# A minibinder at the surface of thioredoxin

The starting design was an 89-residue helical minibinder that rested mainly through its second and fourth helices on a Bacillales thioredoxin, a small protein that reduces disulfide bonds. All structures and effects described here were predicted, and none came from a binding measurement.

Target sequence: MVKELRANEFDTLVKAEEKPVVLKFTADWCPGCKQLAPIVESVAEELEEEIAFYHVDVDEELEFAQQYQVMSIPTLILFKNGEEADRVTAPEASEEVVRDFSSQ

Starting binder sequence: NLSGEDRARIRALRRYAARIKRLGESEVAFAVRFFARAAEKSPAYRGYAREVFEILEAGSGTDDEMREAARRAREVLRRYRADFLRRDQ

Backbone model:
């Protein structure tokens, strides 16, 4: 299960992580987020040894979402070596799309 | 250089966002909170915050009026989102 990341954990879970990290920005009220969730769970399990996945609740972490300019959800951001490498907003809810984004 | 009037508007926007969320308009509530924070940090967004504030203030009576005001504000916030993303890209 993709674990929640709180903003104060970013340095330890994302910056210090040697693997690529995917953050999924989400909220309980978001229909597109509900559609995407099981897809990301499946891809995260498949790629568990290669890529770390977390979700961020934008209602709980507004300042963090704003820091990364995440105004629309769902949004996936890929981090490599603690730096943003790419992002996608409202991706198609398919394993191929999420896997290809995450594996760049 | 955040004026007292700007601070009062920003606080009011946060109160309206909380009420809008309780009324079931969670997406609009998130957007209002987002732009209130942006206006607090930067003069560039204070005109946007004032426009949204005026819509919500004018409609802040009954719950039905507040829902309608939130729906009108949604249209304006969609425009601001597009402008925001363009500036920072």
């Amino acid at each position: 299960m993709v674990k929640e990341l709180r903003a104060n954990e970013f340095d330890t879970l994302v910056k210090a992580e040697e693997k690529p990290v995917v953050l999924k920005f989400t909220a309980d009220w978001c229909p597109g987020c509900k559609q995407l969730a099981p897809i990301v769970e499946s891809v995260a399990e498949e790629l568990e040894e290669e890529i770390a996945f977390y979700h961020v609740d934008v209602d709980e972490e507004l300042e963090f979402a704003q820091q990364y300019q995440v105004m629309s959800i769902p949004t996936l951001i890929l981090f490599k070596n603690g730096e943003e490498a790419d992002r996608v907003t409202a991706p198609e809810a398919s394993e191929e799309v999420v896997r290809d984004f995450s594996s760049q | 250089n955040l004026s007292g009037e700007d601070r009062a508007r920003i606080r009011a926007l946060r109160r309206y966002a909380a009420r809008i969320k309780r009324l079931g308009e969670s997406e609009v509530a998130f957007a209002v909170r987002f732009f209130a924070r942006a206006a607090e940090k930067s003069p560039a967004y204070r005109g946007y915050a004032r426009e949204v504030f005026e819509i919500l203030e004018a409609g802040s009576g009954t719950d039905d009026e507040m829902r309608e005001a939130a729906r009108r504000a949604r249209e304006v916030l969609r425009r601001y989102r597009a402008d925001f993303l363009r500036r920072d890209q």

On binder helix 2, F30 lay among target W29, V58, L62 and M71, while F34 met target L62, Q66 and M71. Binder R33, along with K21 from helix 1, formed salt bridges to target D59. Helix 4 ran past the target loop carrying Q69, M71 and S72. Each variant was made from the best design so far, called the parent, and compared with it.

## The borders of the interface

A to I at position 38 was predicted to be damaging. The alanine had only grazed target Q66, and with isoleucine the binder could not be placed reliably. A branched side chain may have been too bulky here, but there was no dependable structure to show it.

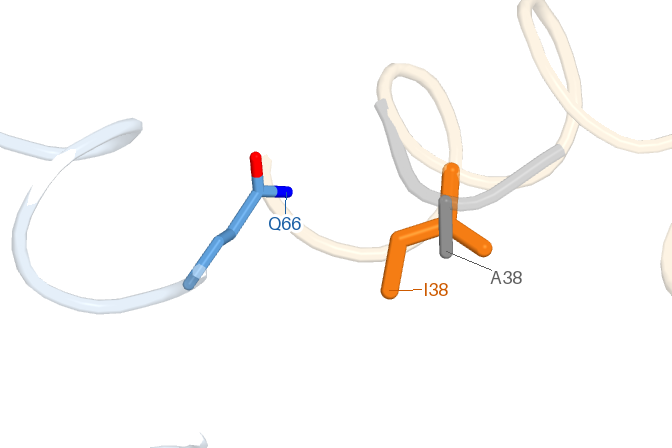
A to I at binder position 38 beside target Q66, with the old side chain in gray, the new one in orange and the target in blue. Dashes in these pictures mark polar contacts in a single prediction; the text follows the consensus of the predictions, so the two can differ.

S to G at position 26 was expected to help, and this variant became the parent. Serine had rested against target W29, whereas glycine hardly reached it. Removing the side chain perhaps gave the large indole ring room to settle.

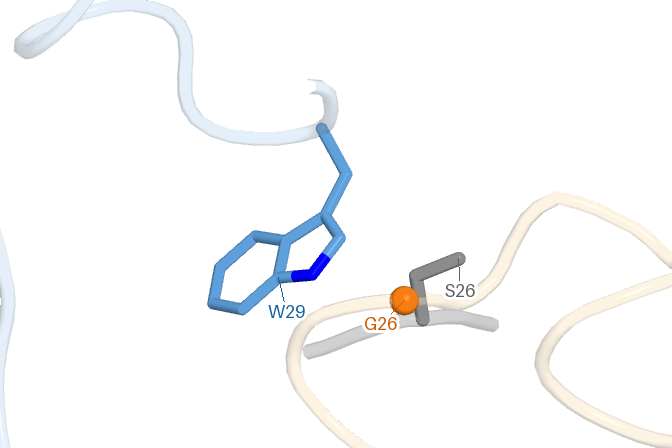
S to G at binder position 26, beside target W29.

R to I at position 81 was predicted to be tolerated, with no clear gain, so the parent kept arginine. Both residues leaned on target M71, suggesting that isoleucine could stand in for the hydrocarbon part of arginine.

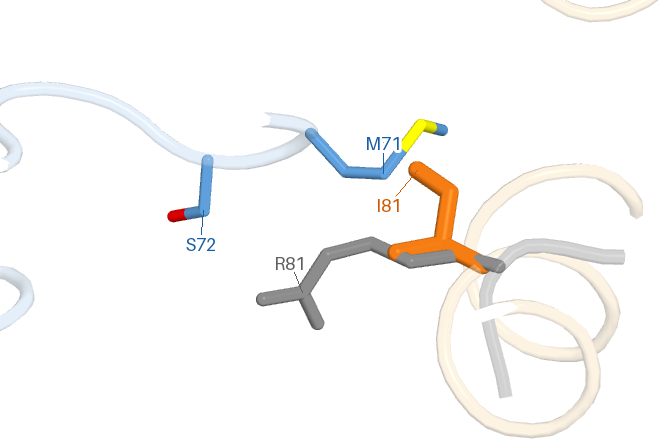
R to I at binder position 81, with target M71 and S72.

The next change, R to L at position 37, was predicted to be advantageous and was carried forward. Arginine had lain along the target helix at L62, E63 and Q66, with a salt bridge to E63 and a hydrogen bond to Q66. Leucine gave up those polar bonds but covered the same residues, and binder D88 gained a hydrogen bond to target Q69. Exposed salt bridges compete with water, so a compact nonpolar fit may have been worth more.

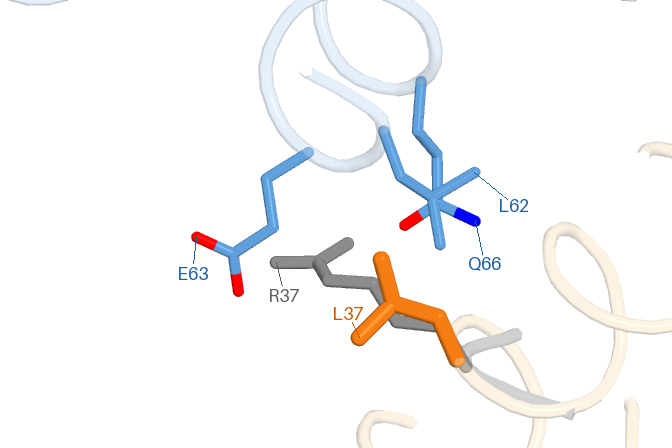
R to L at binder position 37, against target L62, E63 and Q66.

Together, E to Y at position 27 and L to Y at position 37 were expected to hurt badly. Binder Y27 stayed against target W29, as glutamate had, while Y37 kept target E63 and Q66 but lost L62. Binder F34 picked up target V70, and D88 lost its hydrogen bond to target Q69. The lost leucine contact was a plausible cause, although neither change was tried alone.

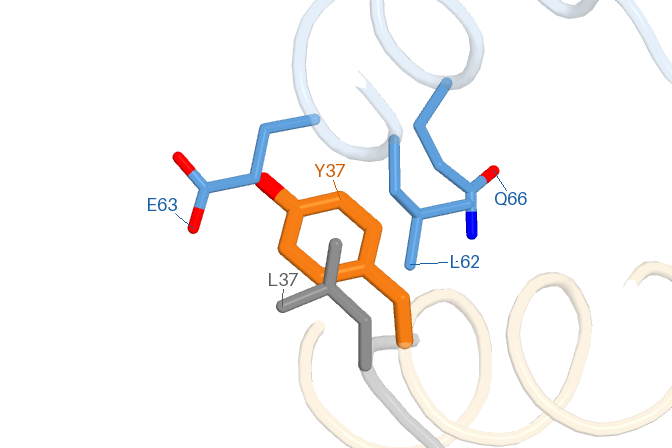
L to Y at binder position 37, against target L62, E63 and Q66.

## The central patch and its neighbors

F to V at position 30 was predicted to be severely damaging. The phenylalanine ring had spanned target W29, V58, L62 and M71, and the valine variant had no trustworthy placement on the target. Valine was probably too short to bridge this nonpolar patch.

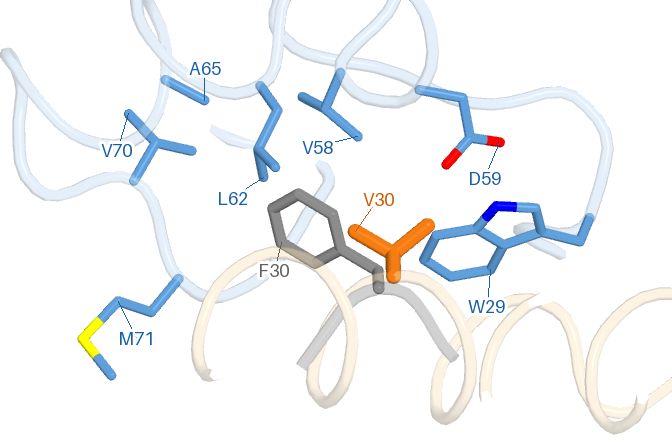
F to V at binder position 30, laid onto the parent's pose among target W29, V58, L62 and M71.

R to P at position 81 was expected to hurt. Arginine's contact with target M71 disappeared, as did the hydrogen bond from binder D88 to target Q69. Proline lacks the backbone hydrogen that a helix uses for bonding, so it may have distorted helix 4 where isoleucine had not.

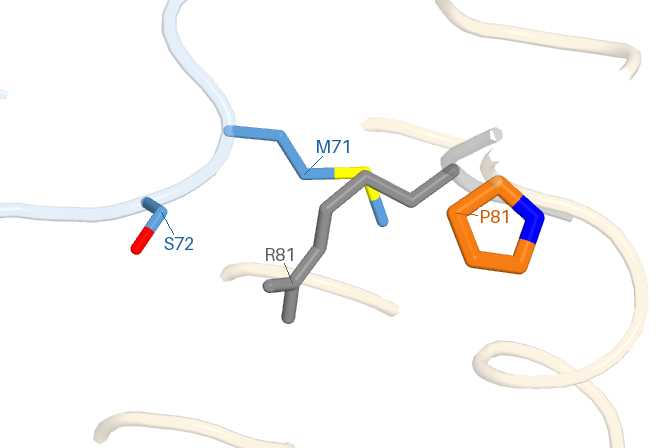
R to P at binder position 81, with target M71 and S72.

For R to Y at position 33, the predicted damage was large. Arginine had paired with the charge of target D59, hydrogen-bonded to its backbone and rested on target L62. Tyrosine merely brushed L62, and a rigid, neutral ring was presumably a poor partner for the acidic loop residue.

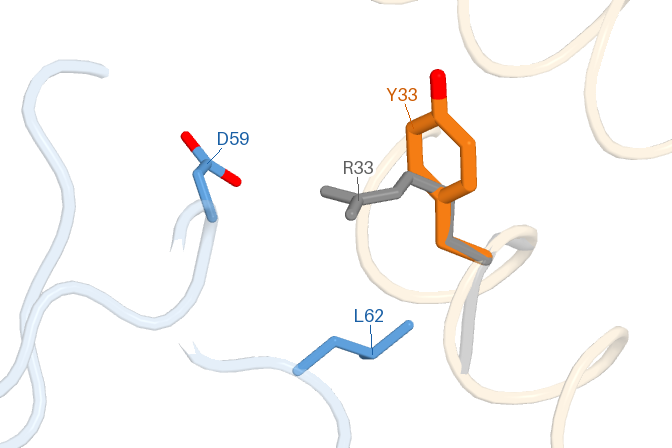
R to Y at binder position 33, with target D59 and L62.

L to H at position 37 was expected to hurt greatly. Histidine held on to target Q66 but lost L62 and E63, and binder D88 no longer hydrogen-bonded to target Q69. The flat, polar ring seemed unable to follow the helix surface as leucine did.

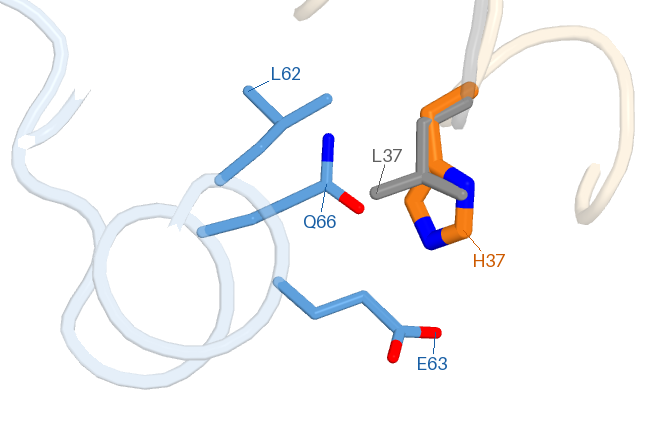
L to H at binder position 37, with target L62, E63 and Q66.

D to N at position 88 was predicted to be advantageous, and asparagine entered the parent. Aspartate had both pressed against target Q69 and hydrogen-bonded to it, whereas asparagine made only glancing contact. The change removed a negative charge, but the contacts did not explain the gain.

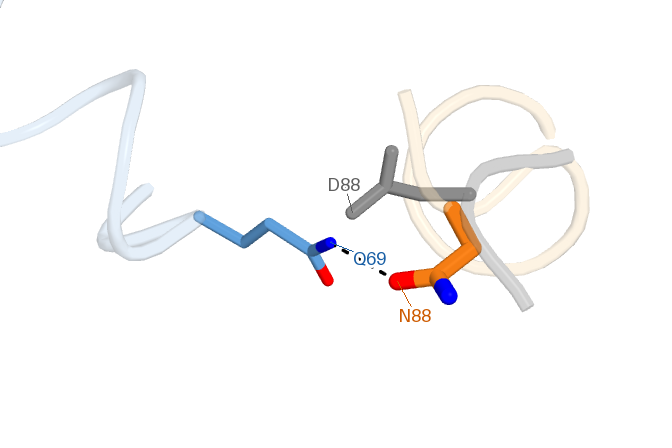
D to N at binder position 88, beside target Q69.

A variant combining F to W at position 30 with N to T at position 88 was predicted to be damaging. Tryptophan kept phenylalanine's partners and added a hydrogen bond to the backbone of target V58. Threonine replaced a faint contact with hydrogen bonds to target Q69. These added bonds left the loss unexplained, and it could not be assigned to either change.

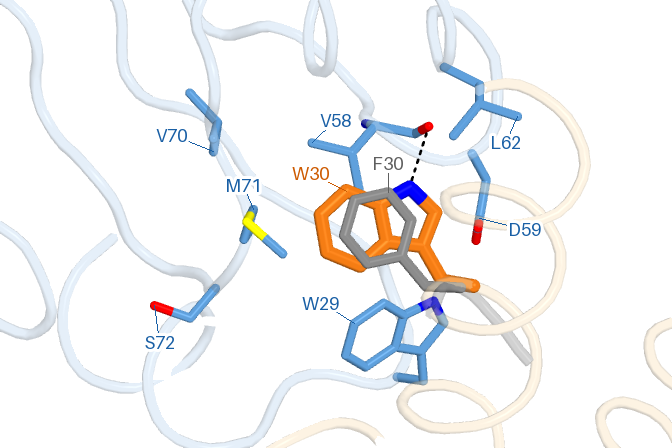
F to W at binder position 30, among target W29, V58, L62 and M71.

L to F at position 37 was expected to hurt severely. Phenylalanine still met target L62, E63 and Q66, but a salt bridge between binder K41 and target E63 was lost. Taken with tyrosine and histidine, this suggested that the site suited leucine's shape better than a ring, even a nonpolar one.

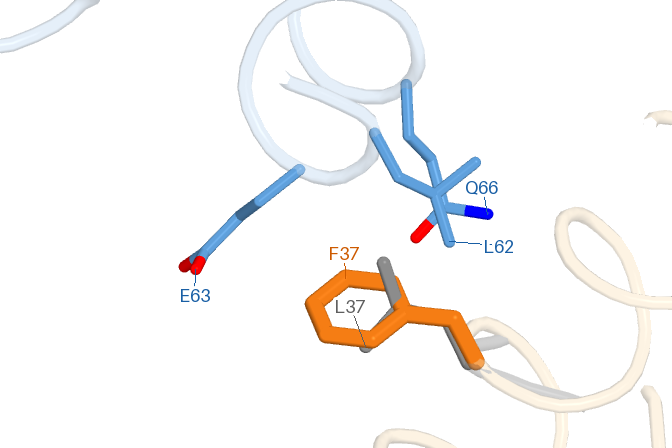
L to F at binder position 37, against target L62, E63 and Q66.

## Around the target's M71 and D59 loops

F to W at position 35 was predicted to be neutral and was not kept. Either ring lay against target M71, while binder F34 lost its contact with target L62 in the variant. The extra bulk apparently offered no net benefit.

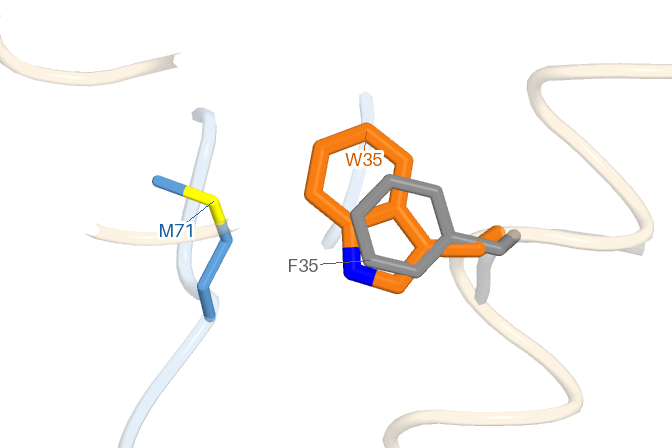
F to W at binder position 35, beside target M71.

F to Y at position 30 was predicted to be tolerated, leaving the parent unchanged. Tyrosine preserved the contacts with target W29, V58, L62 and M71 and added a hydrogen bond to the backbone of target V70. The shared ring probably did most of the work, with the new bond only repaying the cost of taking a hydroxyl out of water.

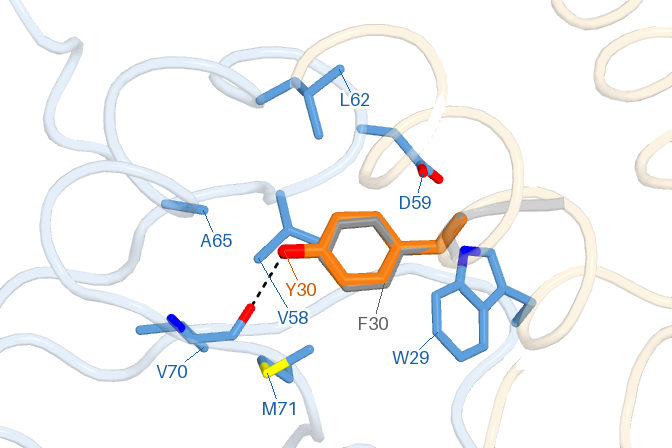
F to Y at binder position 30, among target W29, V58, L62, V70 and M71.

A to L at position 31 and Y to F at position 80, made together, were expected to help, and both were carried forward. Leucine reached target M71, where alanine had made no lasting contact. Neither residue at position 80 touched the target consistently. Added nonpolar cover for the methionine was the visible difference, but an effect of F80 within the binder could not be excluded.

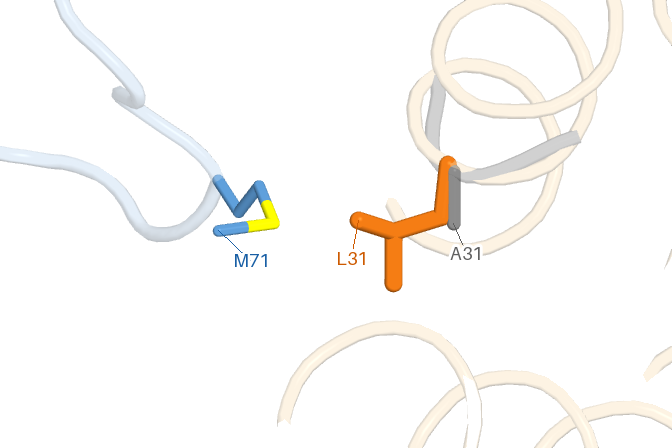
A to L at binder position 31, beside target M71.

Pairing E to W at position 27 with R to L at position 33 was predicted to be highly damaging. Position 27 remained against target W29, but leucine lost arginine's bonds to target D59 and scarcely reached target L62. The resemblance to the earlier tyrosine variant pointed to position 33, although the tryptophan might also have contributed.

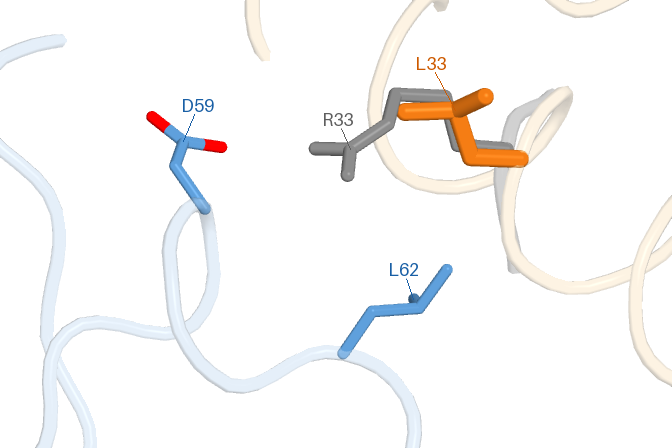
R to L at binder position 33, with target D59 and L62.

F to I at position 30 together with R to K at position 33 was expected to hurt badly. Isoleucine touched target W29 and I73, leaving V58, L62 and M71. Lysine kept the salt bridge to target D59 and the contact with L62, but not the backbone hydrogen bond. New contacts from binder K21 to target W29 and from binder L85 to target Q69 evidently did not compensate. Either change, or both, could have been responsible.

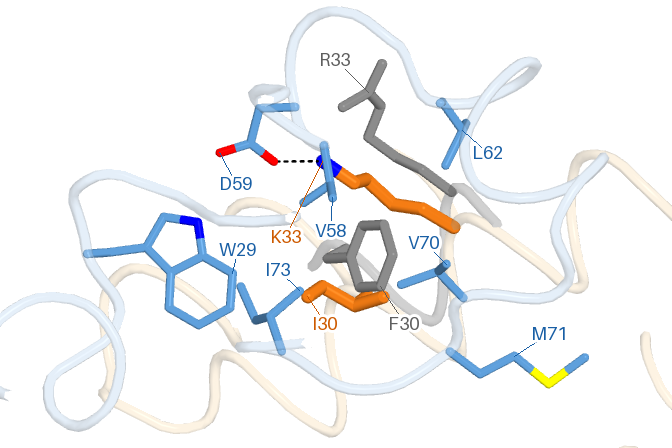
F to I at binder position 30 and R to K at position 33, with target W29, V58, D59, L62, M71 and I73.

F to L at position 35 was predicted to be advantageous and passed into the parent. Leucine gave up the contact with target M71 and found no other stable partner on the target, but binder F80 now lay against that methionine. The smaller side chain may have made room for the ring from helix 4.

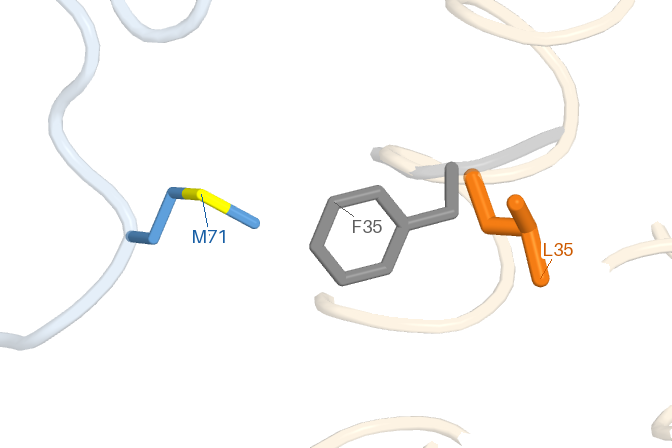
F to L at binder position 35, near target M71.

L to H at position 85 was expected to make little difference, and leucine stayed. Histidine retained the contact with target M71 and also reached target Q69. That addition perhaps balanced the cost of placing a more polar group beside methionine.

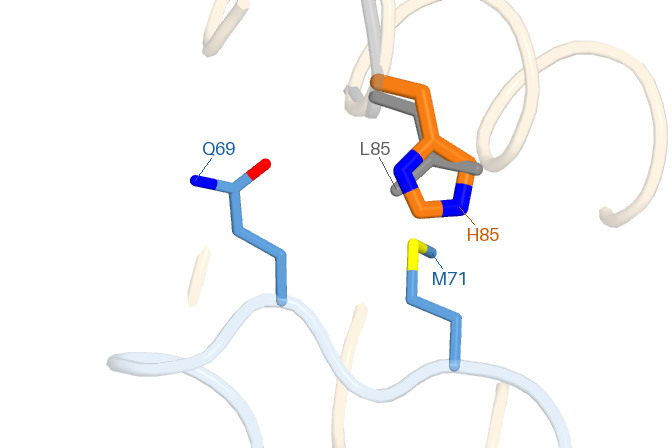
L to H at binder position 85, with target Q69 and M71.

## The whole interface

The best design carried S to G at position 26, A to L at 31, F to L at 35, R to L at 37, Y to F at 80 and D to N at 88. Together these changes were predicted to be strongly advantageous over the start, and the interface was modelled with confidence.

Final binder sequence: NLSGEDRARIRALRRYAARIKRLGEGEVAFLVRFLALAAEKSPAYRGYAREVFEILEAGSGTDDEMREAARRAREVLRRFRADFLRRNQ

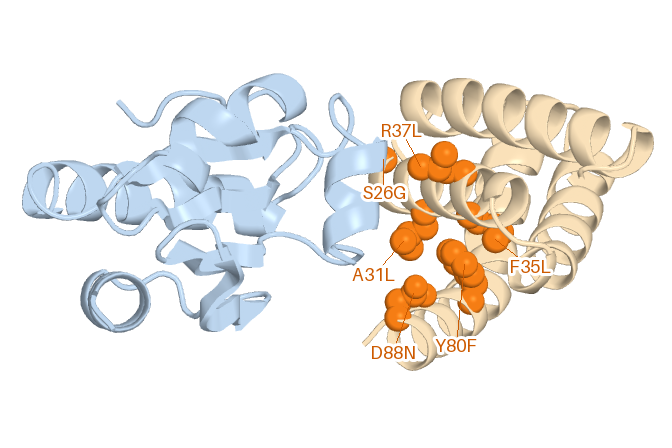
The final complex, with the target in pale blue, the binder in pale orange and the side chains that differ from the start as orange spheres.

The predictions favored a binder anchored through positions 30, 33 and 37. Position 30 suited phenylalanine or tyrosine across target W29, V58, L62 and M71. Position 33 suited arginine, which could engage both the charge and the backbone of target D59, and position 37 suited leucine against the target helix. Around target M71, the favored design placed nonpolar L31, F34, F80, F84 and L85, with leucine preferred to phenylalanine at 35 in that setting. Glycine at 26 and asparagine at 88 were favored at the edges.

The predictions argued against valine at 30, loss of arginine at 33, rings at 37, isoleucine at 38 and proline at 81. Tryptophan and isoleucine at 30 were also disfavored, though only in combination with other changes. On this surface, they generally favored side chains of a fitting shape over additional hydrogen bonds.